# Editing a nanobody against inorganic triphosphatase

The target, inorganic triphosphatase from Acetivibrio thermocellus: MGKEIEKKFIVSGDAYKSLAKGVLYRQGYIFFDKDKSVRVRVFNDKGYLTVKGTSTGISRLEYEYEIPVGEANEILEYLCEKPVIEKLRYKFQFEGFTWEVDEFLGENEGLVIAEIELPDENAVFKKPDWIGREVTGDPRYLNSNLVKNPYKNFKE

The starting nanobody, numbered sequentially: QVQLVESGGALVQPGGSLRLSCAASGFTFGLHAMRWYRQAPGKEREWVAGIDSEGGFKSYEDSVKGRFTISRDDARNTVYLQMNSLKPEDTAVYYCAKVQDSDSYINLLYWGQGTQVTVSS

Every structure and change in binding here is computed by a model, and none is measured.

## Mutant 1: R35H

Problem: In the binder's CDR1, R35 forms salt bridges with target E4 and E117. What does R35H do?

Solution: Predicted affinity falls sharply, and the start remains the running best. No reliable pose emerges, but a shorter, mostly uncharged histidine probably cannot bridge both glutamates.

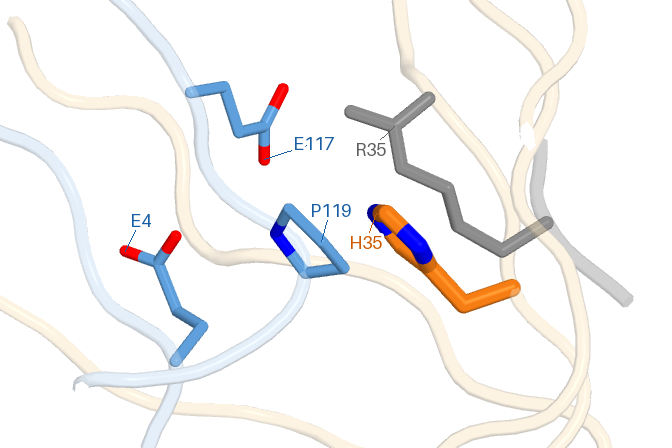
R35H near target E4, E117 and P119, with the old side chain gray, the new one orange and target residues blue. These views use one predicted model apiece and draw its polar contacts as dashes; the discussion ignores those that don't recur across predictions.

## Mutant 2: D52W+V99N

Problem: Binder D52, in CDR2, pairs with target K91, while V99 in CDR3 grazes target E4. How does D52W+V99N fare?

Solution: The predicted effect is strongly negative. The complex cannot be modelled confidently. Trading a salt bridge for a bulky ring may be responsible, though neither edit is tested alone.

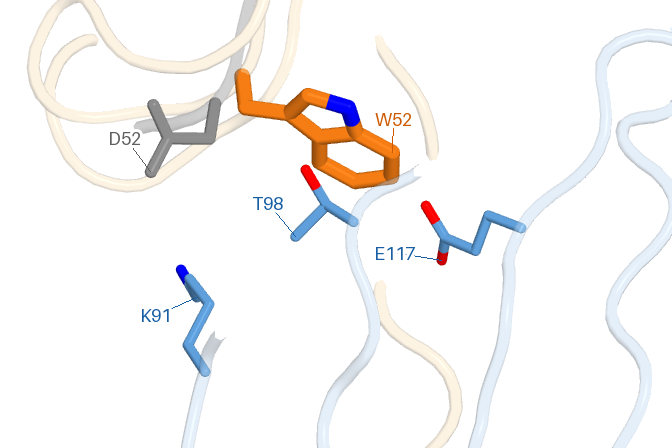
D52W with target K91, T98 and E117.

## Mutant 3: I106D

Problem: Binder I106, in CDR3, rests against target K3. What happens when I106D puts an acid there?

Solution: Predicted affinity falls. The binder shifts, and D106 pairs with target R60 and hydrogen-bonds to the backbone of target S55. Binder R35 loses target E4, which likely outweighs those gains.

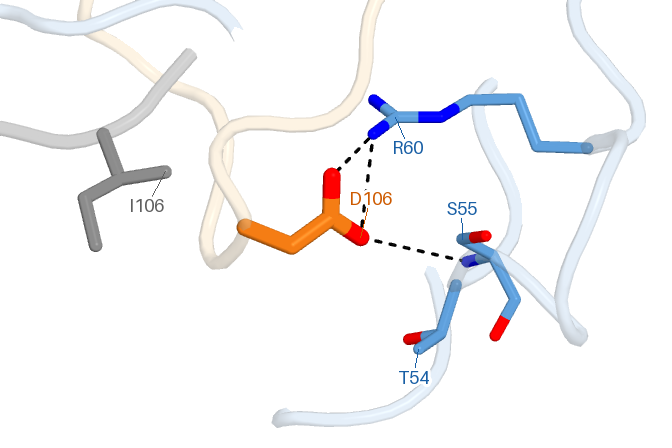
I106D with target T54, S55 and R60, the old binder overlaid on the new pose.

## Mutant 4: R35S+K98Y

Problem: Binder R35 bridges target E4 and E117, and K98 in CDR3 pairs with target E62. What follows from R35S+K98Y?

Solution: This mutant is predicted to be highly deleterious, with no trustworthy pose. Two positive charges facing acids disappear together. Mutant 1 suggests that losing R35 could be enough.

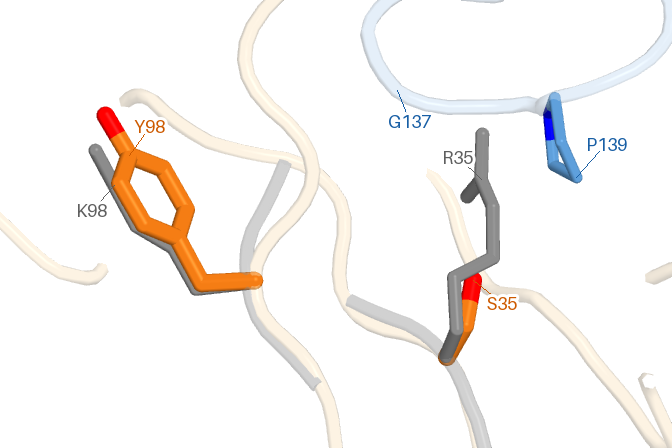
R35S+K98Y with target G137 and P139, the old binder overlaid on the new pose.

## Mutant 5: K98N

Problem: K98N changes only the binder lysine paired with target E62. How much does that matter?

Solution: The edit is predicted to be neutral and is not kept. N98 has no stable partner, while binder D101 and Y110 gain contacts. The salt bridge appears dispensable, or those contacts compensate.

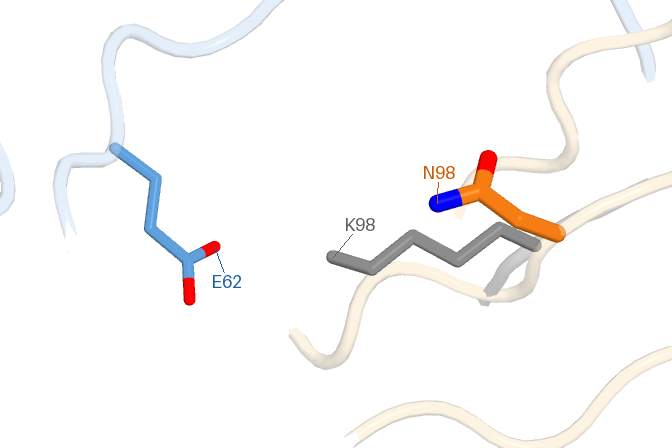
K98N with target E62.

## Mutant 6: V99T+Q100G

Problem: Binder V99 brushes target E4, and Q100 lies against target R60, hydrogen-bonding to its backbone. What does V99T+Q100G do?

Solution: The predicted effect is negative. T99 makes only faint contact, and the G100 backbone bonds to target E4. The pose moves, breaking the salt bridges from binder R35 to target E4 and binder D52 to target K91. Glycine may loosen the loop, but the edits cannot be separated.

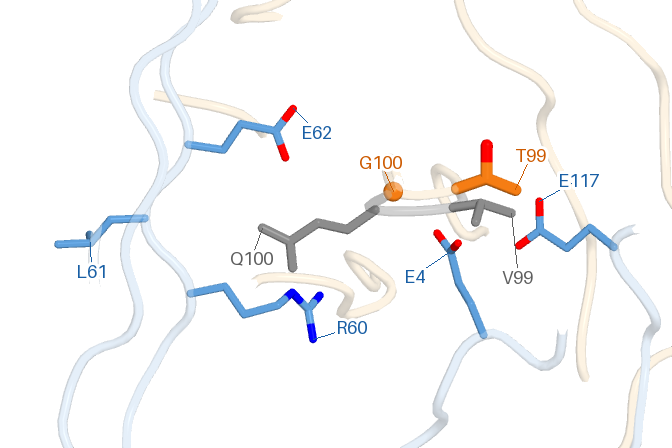
V99T+Q100G with target E4, R60, L61, E62 and E117.

## Mutant 7: A33K

Problem: Binder A33, in CDR1, has no lasting contact with the target. What does A33K change?

Solution: Predicted affinity rises slightly, making this the running best. K33 forms salt bridges with target E100 and E117, although binder K98 loses target E62. Lysine's length and charge seem to suit acids that alanine cannot reach.

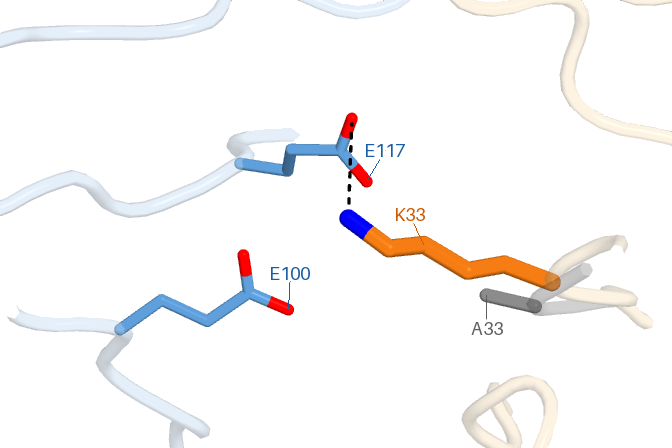
A33K with target E100 and E117.

## Mutant 8: K58T+N107K

Problem: Binder K58, in CDR2, bonds through its backbone to target Q93. N107, in CDR3, hydrogen-bonds to target E117 and the E4 backbone. How does K58T+N107K compare?

Solution: The predicted effect is positive, and both edits join A33K in the running best. Both backbone bonds persist, K107 adds a salt bridge to target E6, and binder Y37 gains a hydrogen bond to target E4. The new charge pair is a plausible cause, though T58 may contribute.

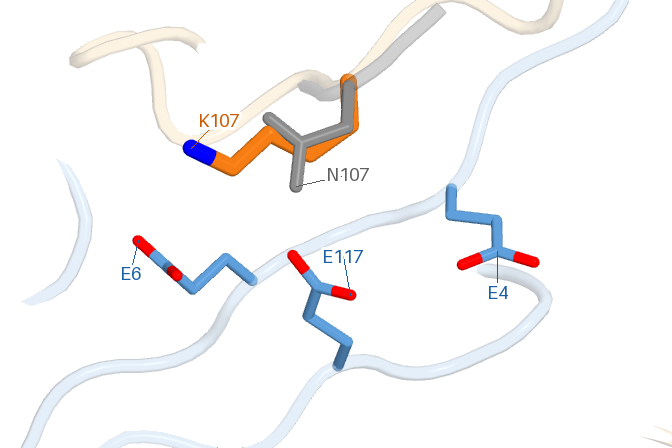
N107K with target E4, E6 and E117.

## Mutant 9: F57L

Problem: Binder F57, in CDR2, covers target K91, F92, Q93 and T98. What is the effect of F57L?

Solution: Predicted affinity holds about level, so F57 stays. Leucine keeps these contacts except Q93, suggesting that a nonpolar side chain can serve here without being aromatic.

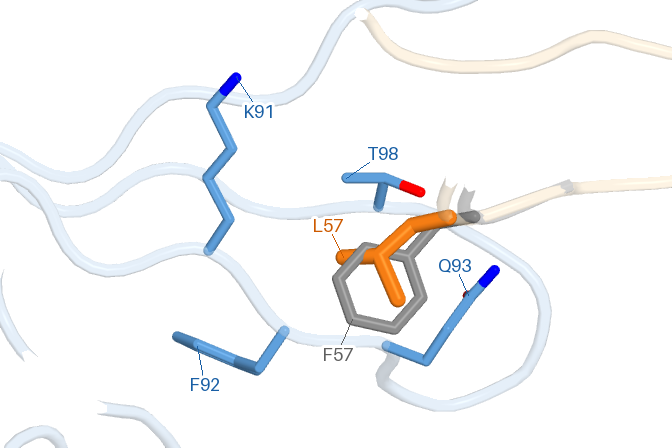
F57L with target K91, F92, Q93 and T98.

## Mutant 10: S102G+K107R

Problem: In the binder's CDR3, S102 skims target K52 and K107 pairs with target E6. Which way does S102G+K107R go?

Solution: The pair is predicted to be deleterious. R107 bridges target E6 and E117, and G102 makes little contact, but binder L108 and L109 lose target R60. Either glycine's flexibility or arginine's bulk could be rearranging the loop.

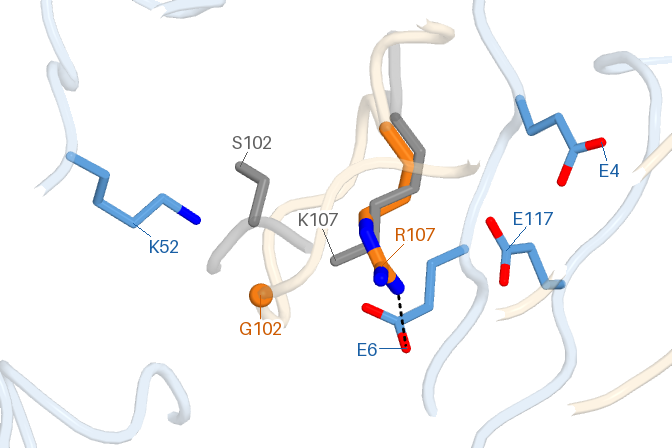
S102G+K107R with target E4, E6, K52 and E117.

## Mutant 11: K33Q

Problem: Binder K33 pairs with target E100 and E117. What happens with K33Q, which is polar but uncharged?

Solution: Predicted affinity falls steeply. Q33 hardly reaches either acid, and binder R35 and W47 lose packing against target E4 and P119, respectively. Charge probably matters, but alanine was only slightly behind lysine in an earlier background, so glutamine may also fit poorly.

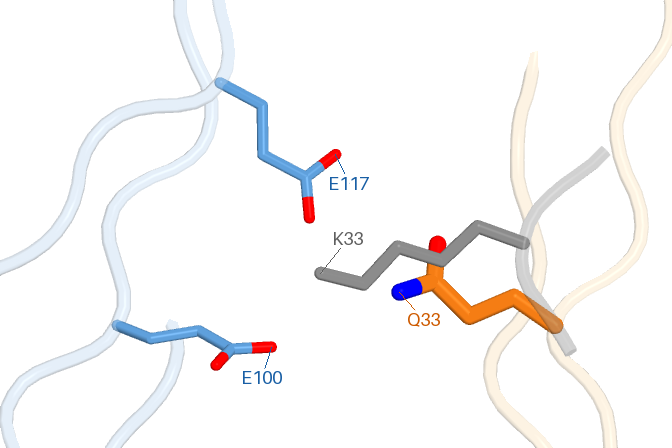
K33Q with target E100 and E117.

## Mutant 12: T28I

Problem: Binder T28, in CDR1, only just meets target E64. What does T28I do?

Solution: The edit is predicted to be slightly beneficial and enters the running best. I28 lies against target Y48, E64, Y65 and E66, and its backbone hydrogen-bonds to E64. A larger nonpolar side chain likely covers these strands better.

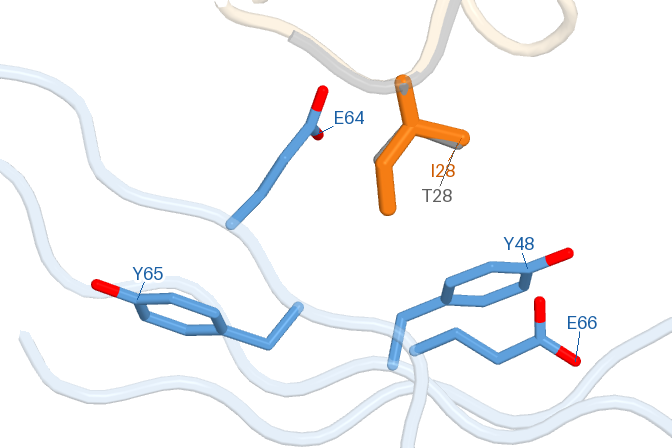
T28I with target Y48, E64, Y65 and E66.

## Mutant 13: Y105D

Problem: Binder Y105, in CDR3, sits on target T136 and G137 and shares a backbone hydrogen bond with target E6. How does Y105D fare?

Solution: The predicted effect is negative. D105 keeps the backbone bond, still touches T136 and bonds to the G137 backbone. The likely costs are the lost ring surface and an added negative charge near an acidic strand.

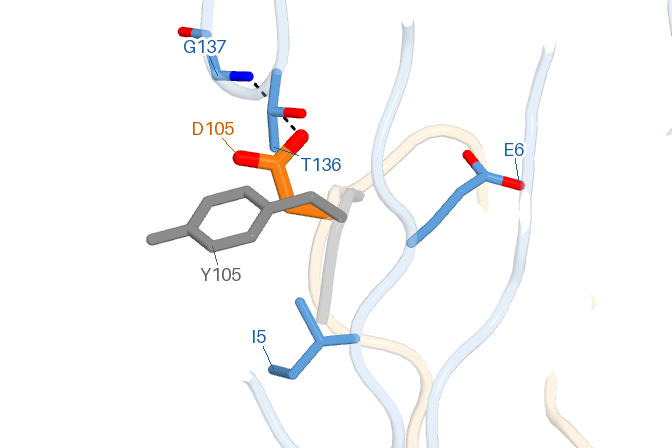
Y105D with target I5, E6, T136 and G137.

## Mutant 14: L109W

Problem: Binder L109, in CDR3, nestles against target G2, K3 and E4, with backbone bonds to target G2 and R60. What comes of L109W?

Solution: Predicted affinity falls a long way. W109 still touches K3 and E4, but both backbone bonds vanish and the pose shifts, pulling binder R35 and Y37 off target E4. Tryptophan is probably too large for this spot.

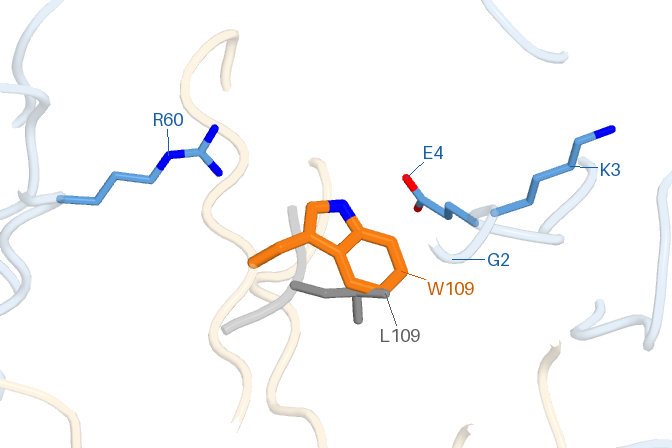
L109W with target G2, K3, E4 and R60, the old binder overlaid on the new pose.

## Mutant 15: I28L

Problem: Binder I28 contacts target Y48 and E64 through E66. Does moving its branch with I28L matter?

Solution: The predicted effect is negligible, and I28 stays. Leucine retains every partner except E66, so the exact branching seems unimportant.

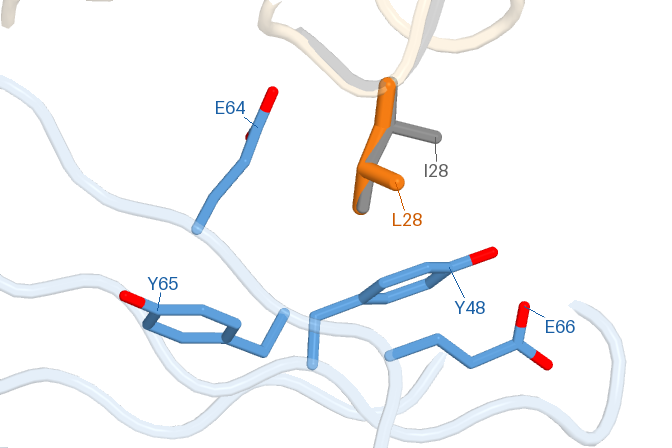
I28L with target Y48, E64, Y65 and E66.

## Mutant 16: I28H+L108H

Problem: Binder I28 covers that same patch, and L108 in CDR3 leans on target R60. What does I28H+L108H do?

Solution: Predicted affinity falls, leaving the running best unchanged. H28 touches only target Y48 and E64, while H108 leaves R60 for glancing contact with target M1, G2 and K3. Poorer nonpolar packing at either position could explain it.

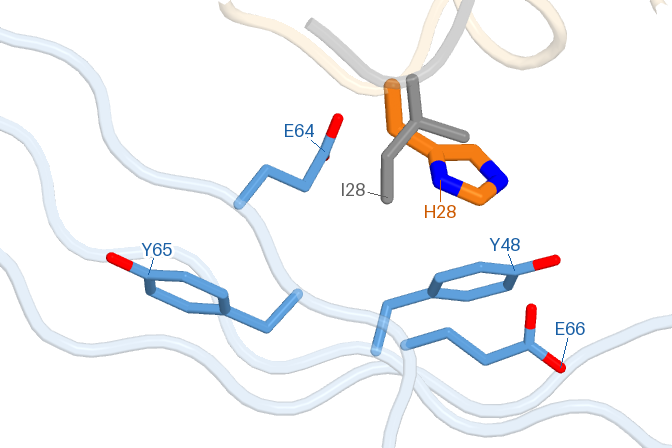
I28H with target Y48, E64, Y65 and E66.

## What this target wants

The best design is T28I+A33K+K58T+N107K, which has a confidently modelled interface and is predicted to bind far better than the start.

Its sequence: QVQLVESGGALVQPGGSLRLSCAASGFIFGLHKMRWYRQAPGKEREWVAGIDSEGGFTSYEDSVKGRFTISRDDARNTVYLQMNSLKPEDTAVYYCAKVQDSDSYIKLLYWGQGTQVTVSS

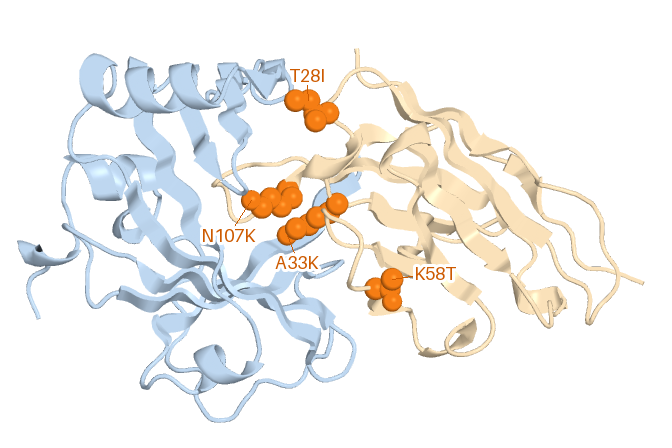
The final complex, with the target pale blue, the binder pale orange and side chains that differ from the start as orange spheres.

The predictions favor long, positive side chains facing the target's glutamates: binder R35 for E4 and E117, K33 for E100 and E117, and probably K107 for E6. Binder D52 supplies the opposite charge for target K91, whereas the charge on binder K98 appears optional.

Around these pairs, they favor nonpolar packing: isoleucine or leucine at binder position 28, phenylalanine or leucine at 57, tyrosine at 105, isoleucine at 106 and leucine at 109. Binder positions 105, 107 and 109 also pair backbone to backbone with target E6, E4 and G2.

They disfavor histidine at binder position 35, glutamine at 33, aspartate at 105 or 106, and tryptophan at 109. Glycine in CDR3 is suspect too, though it is tested only alongside other edits. Every mutant that shifts the pose and parts binder R35 from target E4 loses predicted affinity, whatever new contacts it gains.